The target is a thioredoxin-dependent peroxiredoxin from Moraxella.

Target sequence: MLQNSNETIVLPSFELTMVAADTQEATSVQLNQLLNQSHQGLILYFYPKDNTQGCSIQAMDFSHHKAKLESLGFYILGVSRDGIKSHQNFINKKALSIDLISDTDEKLCQYYDVIKEKKMYGKTHLGVVRSTFVYNKNGEMIGSFRDVKAKEHVDKILDFIENQAH

Starting nanobody, numbered sequentially along the chain: QLQLVESGGGLVQPGGSLRLSCEASGFTLSDSLTAWYRQAPGKQRELVAFIAKGGKTGYADSVKGRFTISRDNAKNTVYLQMNSLRPEDTAIYYCAKQIIDSGSNLYLYWGKGTPVTVSS

Predicted starting complex, target first:
Amino acid sequence: MLQNSNETIVLPSFELTMVAADTQEATSVQLNQLLNQSHQGLILYFYPKDNTQGCSIQAMDFSHHKAKLESLGFYILGVSRDGIKSHQNFINKKALSIDLISDTDEKLCQYYDVIKEKKMYGKTHLGVVRSTFVYNKNGEMIGSFRDVKAKEHVDKILDFIENQAH
Amino acid sequence: QLQLVESGGGLVQPGGSLRLSCEASGFTLSDSLTAWYRQAPGKQRELVAFIAKGGKTGYADSVKGRFTISRDNAKNTVYLQMNSLRPEDTAIYYCAKQIIDSGSNLYLYWGKGTPVTVSS
Repeated sequence: MLQNSNETIVLPSFELTMVAADTQEATSVQLNQLLNQSHQGLILYFYPKDNTQGCSIQAMDFSHHKAKLESLGFYILGVSRDGIKSHQNFINKKALSIDLISDTDEKLCQYYDVIKEKKMYGKTHLGVVRSTFVYNKNGEMIGSFRDVKAKEHVDKILDFIENQAH
Repeated sequence: QLQLVESGGGLVQPGGSLRLSCEASGFTLSDSLTAWYRQAPGKQRELVAFIAKGGKTGYADSVKGRFTISRDNAKNTVYLQMNSLRPEDTAIYYCAKQIIDSGSNLYLYWGKGTPVTVSS
């Protein structure tokens, strides 16, 4: 099997809808512009659905570690296929401090190949597989974590990030 | 022998059209995402358009409405129809196929590129 030696997923330049945690306003953003303007790296994580137990644990864990991760130079952004109103309710109900992307047309999820077949109650569904991708401030992917468990995942990301800082 | 071969580039006047082709051998393009990227001299390589294995597409904002990506599974070929071309579309255009290894890392396998020049 012939493989390209440069494994890099280039940040997409298409417009995305983001709900800001502090204002709860929806804005249009491009990921490459966010990194350029902030001079930060990016923790981009994908989760199945707002206000479910695992997704709430993960989002609250990222919110609790936000100050530490940002001091290490990383912006945190969550992605699900839920709409703007759902994200606003999720932020309010769980007191989240991280911003969320509303990927209702699945273009970001499809670009990162995070939608896979799942079985639930004997039926097969397509769903978002919990995944995290880490970019440095130059927009280069430095970490890829697919099919992760919500519990303890943020601690693993923090450990990964701290090893990059050394 | 595994290959991605781009064709259809060339010199075209502003407002013109070109159709790029990416023909694969040794790969099946429909089993994962295929994308077009471009790189102008002195610039970073940027995403232009993608088509996922299920057929869903996405476009860079700068080309939305002017470019259309499509796939012909029988010919194992992905196309980029480029309409209303502008001088800023001048670049080398690369076809790339996403591959996910056993460690869940995404690879891009790149073609050699086809140059497009939009100039009066």

Every structure and effect described here comes from computational prediction rather than measurement.

The thing to know about changing the binder's phenylalanine 50 to tryptophan is that it is predicted to weaken binding relative to the starting design, our initial reference. In CDR2, Phe50 lies against the target's Phe14, Lys107, Gln110 and Tyr111. The variant has no reliable placement on the target, so we can only infer that the larger ring fits poorly.

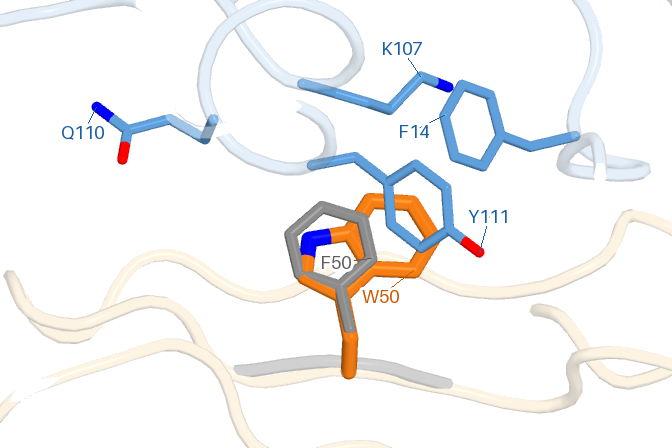
Phenylalanine 50 to tryptophan, overlaid on the reference pose, with the old side chain gray, the new one orange, and target Phe14, Lys107, Gln110 and Tyr111 blue. The close-ups each come from a single predicted structure, whose polar contacts are dashed; the description keeps to bonds found in a majority of the models.

With leucine 106 changed to tyrosine, the variant is expected to bind less well than the reference. This CDR3 leucine rests on the target's Ile9 and Arg146. A rigid ring with a polar tip may suit that spot less well, though its position is uncertain.

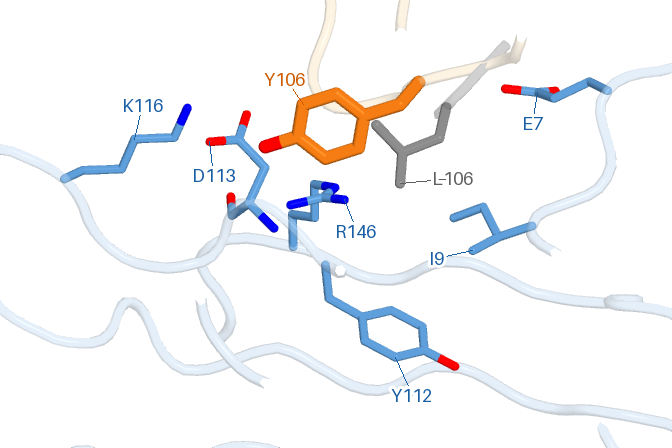
Leucine 106 to tyrosine, overlaid on the reference pose near target Ile9, Tyr112 and Arg146.

If we change leucine 108 to tyrosine, we see looser predicted binding. Leu108, also in CDR3, only grazes the target's Asn4, Asn6 and Thr8. Those marginal contacts do not explain the loss, and the variant offers no dependable pose to inspect.

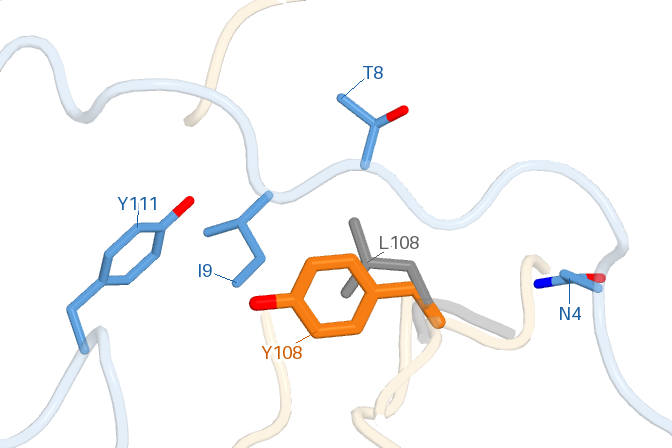
Leucine 108 to tyrosine, superposed on the reference near target Asn4, Thr8, Ile9 and Tyr111.

For alanine 52 to threonine, predicted affinity declines from the reference. The methyl group of this CDR2 alanine sits against the target's Gln110. A branched side chain may need more room than is available, but the variant's geometry is unresolved.

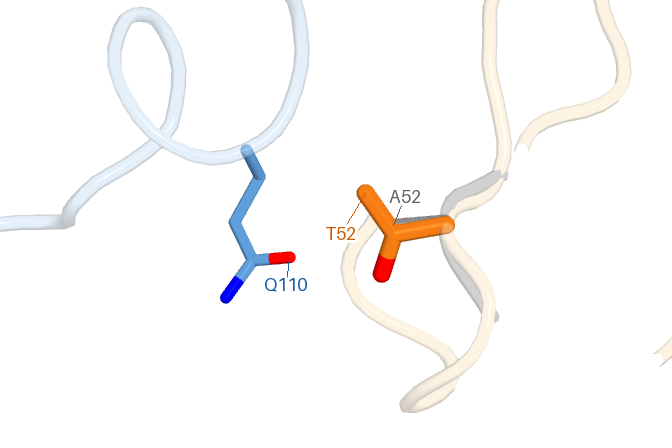
Alanine 52 to threonine, overlaid on the reference pose beside target Gln110.

Changing asparagine 105 to phenylalanine strengthens the modelled interaction. In CDR3, the asparagine merely brushes the target's Ser144, whereas the ring lies along Met141, Ile142, Gly143 and Ser144. Burying more surface plausibly outweighs the loss of a hydrogen bond from binder Lys56 to the backbone of target Asp105. Phe105 is carried forward in the new reference.

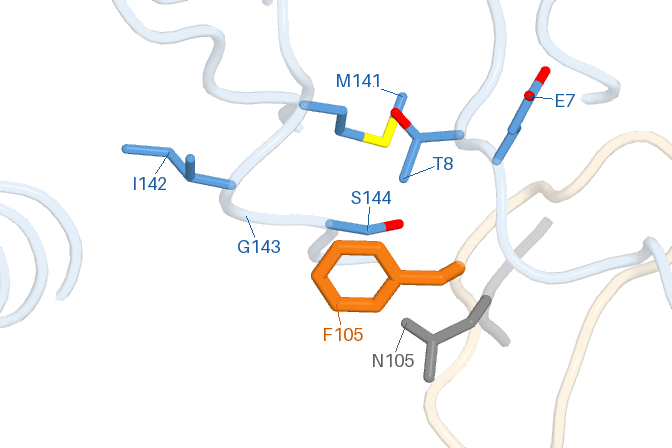
Asparagine 105 to phenylalanine, with target Met141, Ile142, Gly143 and Ser144.

Given tyrosine 59 to arginine, the variant is expected to bind about as well as the reference. This CDR2 tyrosine skims the target's Phe14 and Lys107, and arginine skims only Phe14. Neither seems to contribute much, and the reference keeps Tyr59.

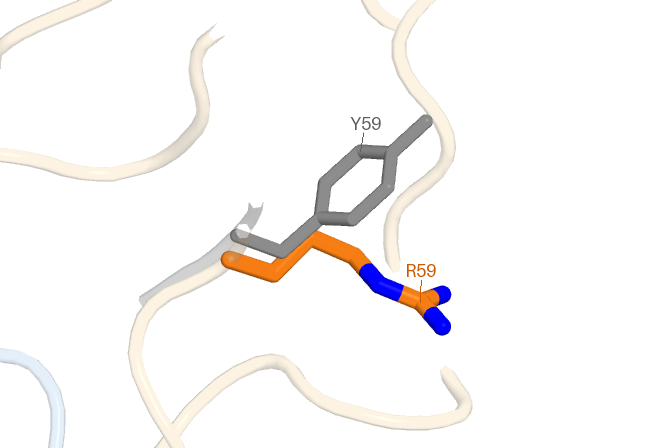
Tyrosine 59 to arginine, with no target residue near enough to draw.

If we introduce tyrosine 59 to proline, isoleucine 99 to methionine and leucine 106 to aspartate together, predicted binding is much looser. In the reference, CDR3's Ile99 touches target Leu2, while Leu106 meets target Ile9 and Tyr112. The variant cannot be placed reliably. A charge on that hydrophobic patch could be costly, and proline could distort the backbone, but their effects cannot be separated.

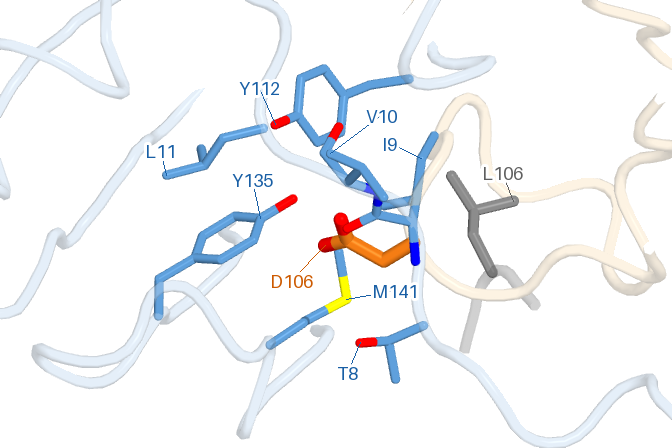
Leucine 106 to aspartate, superposed on the reference near target Ile9, Val10 and Tyr112.

Isoleucine 100 to threonine brings a steep decline in computed affinity. Ile100, in CDR3, leans on the target's Asp113. The smaller threonine may cover too little of that surface, although no trustworthy pose confirms this.

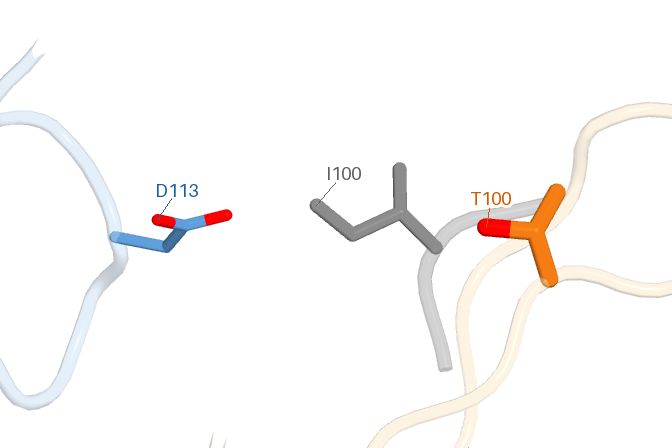
Isoleucine 100 to threonine, overlaid on the reference pose beside target Asp113.

The point about alanine 52 to asparagine is that it greatly weakens the predicted interaction. The pose is uncertain, but as with threonine, a larger polar group may crowd the target's Gln110 where a methyl fits.

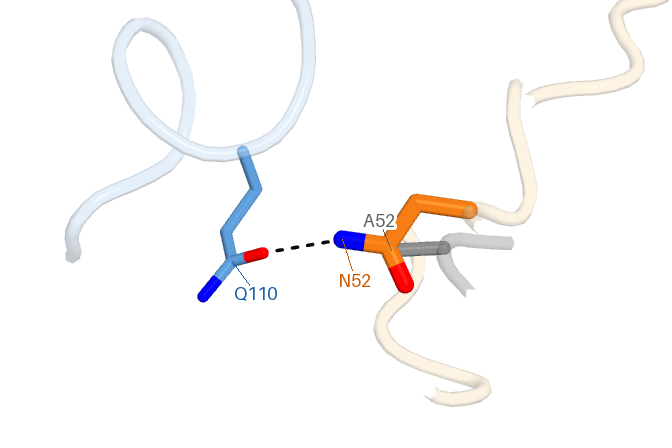
Alanine 52 to asparagine, beside target Gln110.

With alanine 52 changed to glycine, expected binding falls far short of the reference, again without a settled pose. Glycine removes the methyl that meets target Gln110 and makes the backbone more flexible. Taken with threonine and asparagine, this suggests that the site needs a side chain, but a very small one.

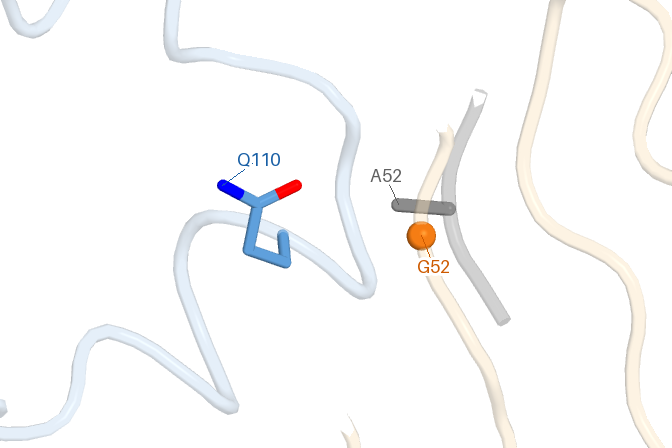
Alanine 52 to glycine, beside target Gln110.

If we change leucine 106 to phenylalanine, modelled binding loosens sharply. Leucine nestles against the target's Ile9 and Tyr112, while the ring's contacts cannot be assigned with confidence. Since tyrosine also loses ground here, shape probably matters as well as hydrophobicity.

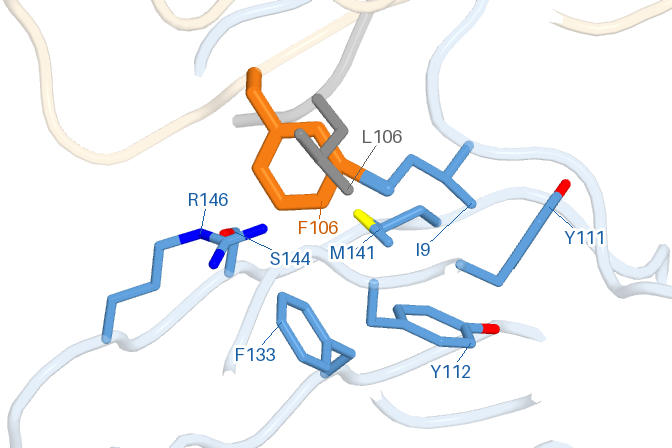
Leucine 106 to phenylalanine, among target residues including Ile9, Tyr112, Phe133 and Arg146.

For phenylalanine 50 to tyrosine, predicted affinity drops far below the reference. Only a hydroxyl is added to the ring that contacts the target's Lys107, Gln110 and Tyr111, yet no convincing complex emerges. Together with the tryptophan result, this suggests a snug site with little room for extra atoms.

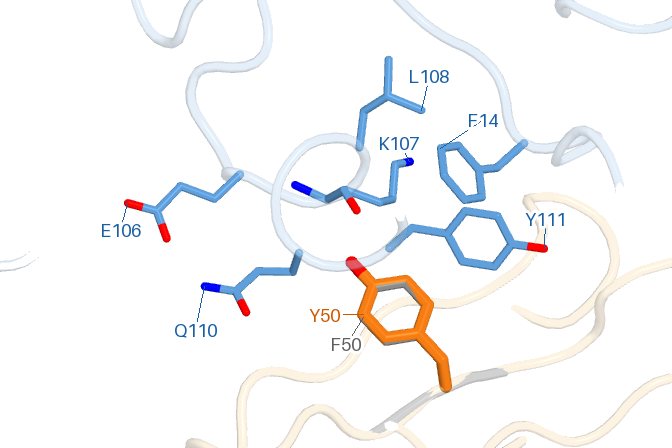
Phenylalanine 50 to tyrosine, superposed on the reference near target Phe14, Lys107, Gln110 and Tyr111.

Changing isoleucine 100 to tyrosine greatly strengthens the predicted interaction. Tyrosine keeps the packing against the target's Asp113 and adds hydrogen bonds to Asp113 and Lys116. It seems to combine polarity with a reach that threonine lacks.

Elsewhere, binder Gln44 and Lys56 gain hydrogen bonds to the backbones of target Asn138 and Asp105, respectively, and binder Asp61 bonds to target Gln30. Binder Lys53 no longer sits near the like charge of target Lys116. Against that, Lys56 loses a salt bridge to target Glu106, and binder Ser104 loses its backbone hydrogen bond to target Ser144. This variant, carrying Tyr100 and Phe105, becomes the reference.

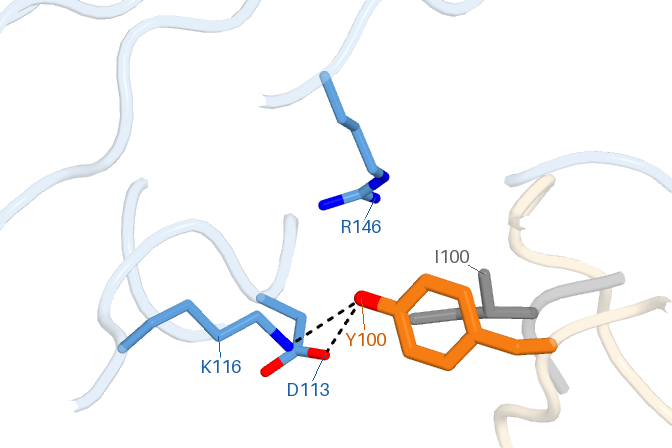
Isoleucine 100 to tyrosine, with target Asp113, Lys116 and Arg146.

Given leucine 33 to threonine, tyrosine 100 to tryptophan and phenylalanine 105 to histidine, the variant is expected to bind less well than the reference. In CDR1, position 33 trades packing on target Tyr111 for a glancing contact with Gln110. Trp100 lies against the target's Asp113, Lys116 and Arg146, keeping the hydrogen bond to Asp113 but losing that to Lys116. His105 gives up phenylalanine's contacts with target Thr8 and Ser144 and scarcely reaches Glu7. These losses may outweigh binder Lys56's new contact with target Lys107, though no single change can be blamed.

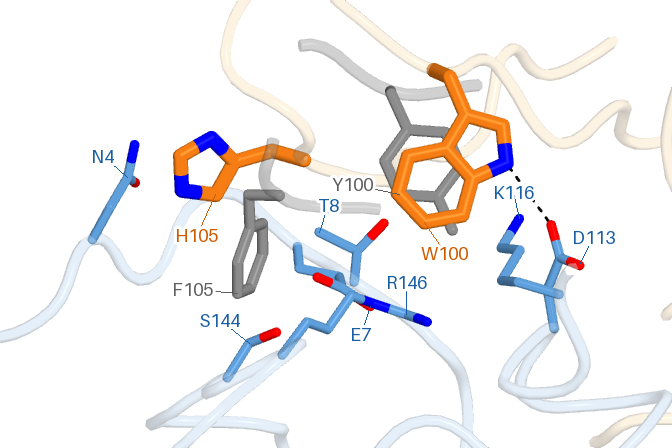
Tyrosine 100 to tryptophan and phenylalanine 105 to histidine, with target Glu7, Thr8, Asp113, Lys116, Ser144 and Arg146.

If we combine glycine 55 to asparagine, tyrosine 100 to threonine and phenylalanine 105 to asparagine, we see far looser predicted binding. Gly55, in CDR2, has no consistent target contact, and the variant's placement is unclear. Removing the rings that engage target Asp113, Lys116, Thr8 and Ser144 is a likely cause, consistent with the earlier single changes, but Asn55 may contribute too.

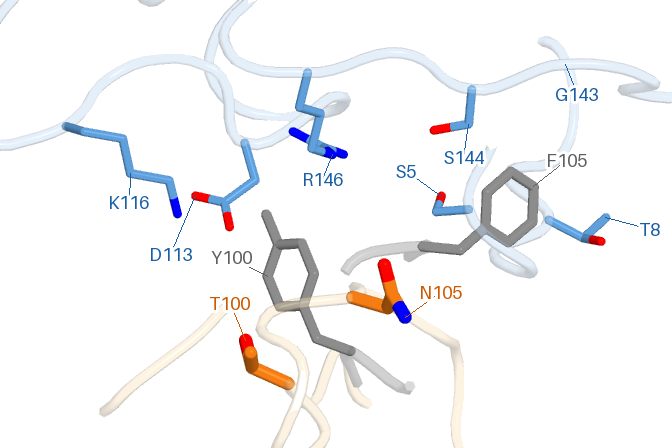
Phenylalanine 105 to asparagine and tyrosine 100 to threonine, with target Thr8, Asp113, Lys116 and Ser144.

For lysine 56 to phenylalanine, serine 104 to glycine and leucine 108 to asparagine together, predicted affinity improves over the reference. In CDR2, Lys56 touches target Gln110 and hydrogen-bonds to the backbone of Asp105. Phe56 gives up that bond but spreads across Asp105, Glu106, Lys107 and Gln110, whose aliphatic portions can support a ring.

In CDR3, Gly104 just brushes target Arg146, as serine does. Asn108 loses leucine's backbone hydrogen bond with target Glu7 and only skims Glu7 through Val10. Binder Asp61 also loses its bond to target Gln30. The broader packing at position 56 could explain the gain, but no variant isolates it. All three changes are kept.

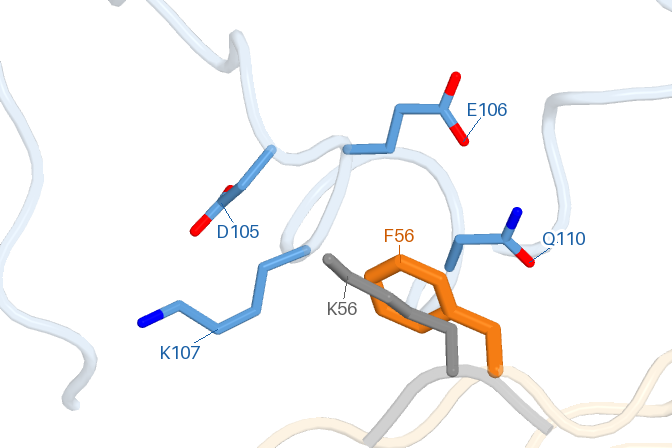
Lysine 56 to phenylalanine, with target Asp105, Glu106, Lys107 and Gln110.

The best design overall therefore carries Phe56, Tyr100, Gly104, Phe105 and Asn108. Its interface is confidently modelled, and it is predicted to bind far better than the starting nanobody.

Final sequence: QLQLVESGGGLVQPGGSLRLSCEASGFTLSDSLTAWYRQAPGKQRELVAFIAKGGFTGYADSVKGRFTISRDNAKNTVYLQMNSLRPEDTAIYYCAKQIYDSGGFLYNYWGKGTPVTVSS

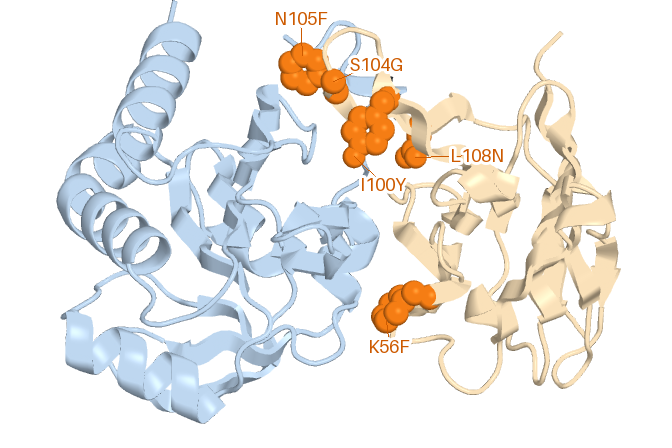
The whole final complex, with the target pale blue, the binder pale orange, and side chains that differ from the start as orange spheres.

For this target, the predictions favor a closely fitted hydrophobic center around its Phe14 and Tyr111. The binder supplies this through Leu33, Leu47 and Phe50, while Tyr37 and Gln98 hydrogen-bond to target Tyr111. Among the residues tried, the binder does best with phenylalanine at 50, alanine at 52 against target Gln110, and leucine at 106 against target Ile9.

Around that center, the predictions favor aromatic side chains. Binder position 100 suits a long, hydrogen-bonding ring, and in the final model Tyr100 bonds to the target's Asp113, Lys116 and Arg146. Position 105 suits phenylalanine beside target Ser144. Phenylalanine also appears suitable at 56, although that evidence comes from a combined change. The things to avoid are bigger rings at 50, either more or less bulk at 52, aromatic rings and possibly charge at 106, tyrosine at 108, and a short polar side chain at 100.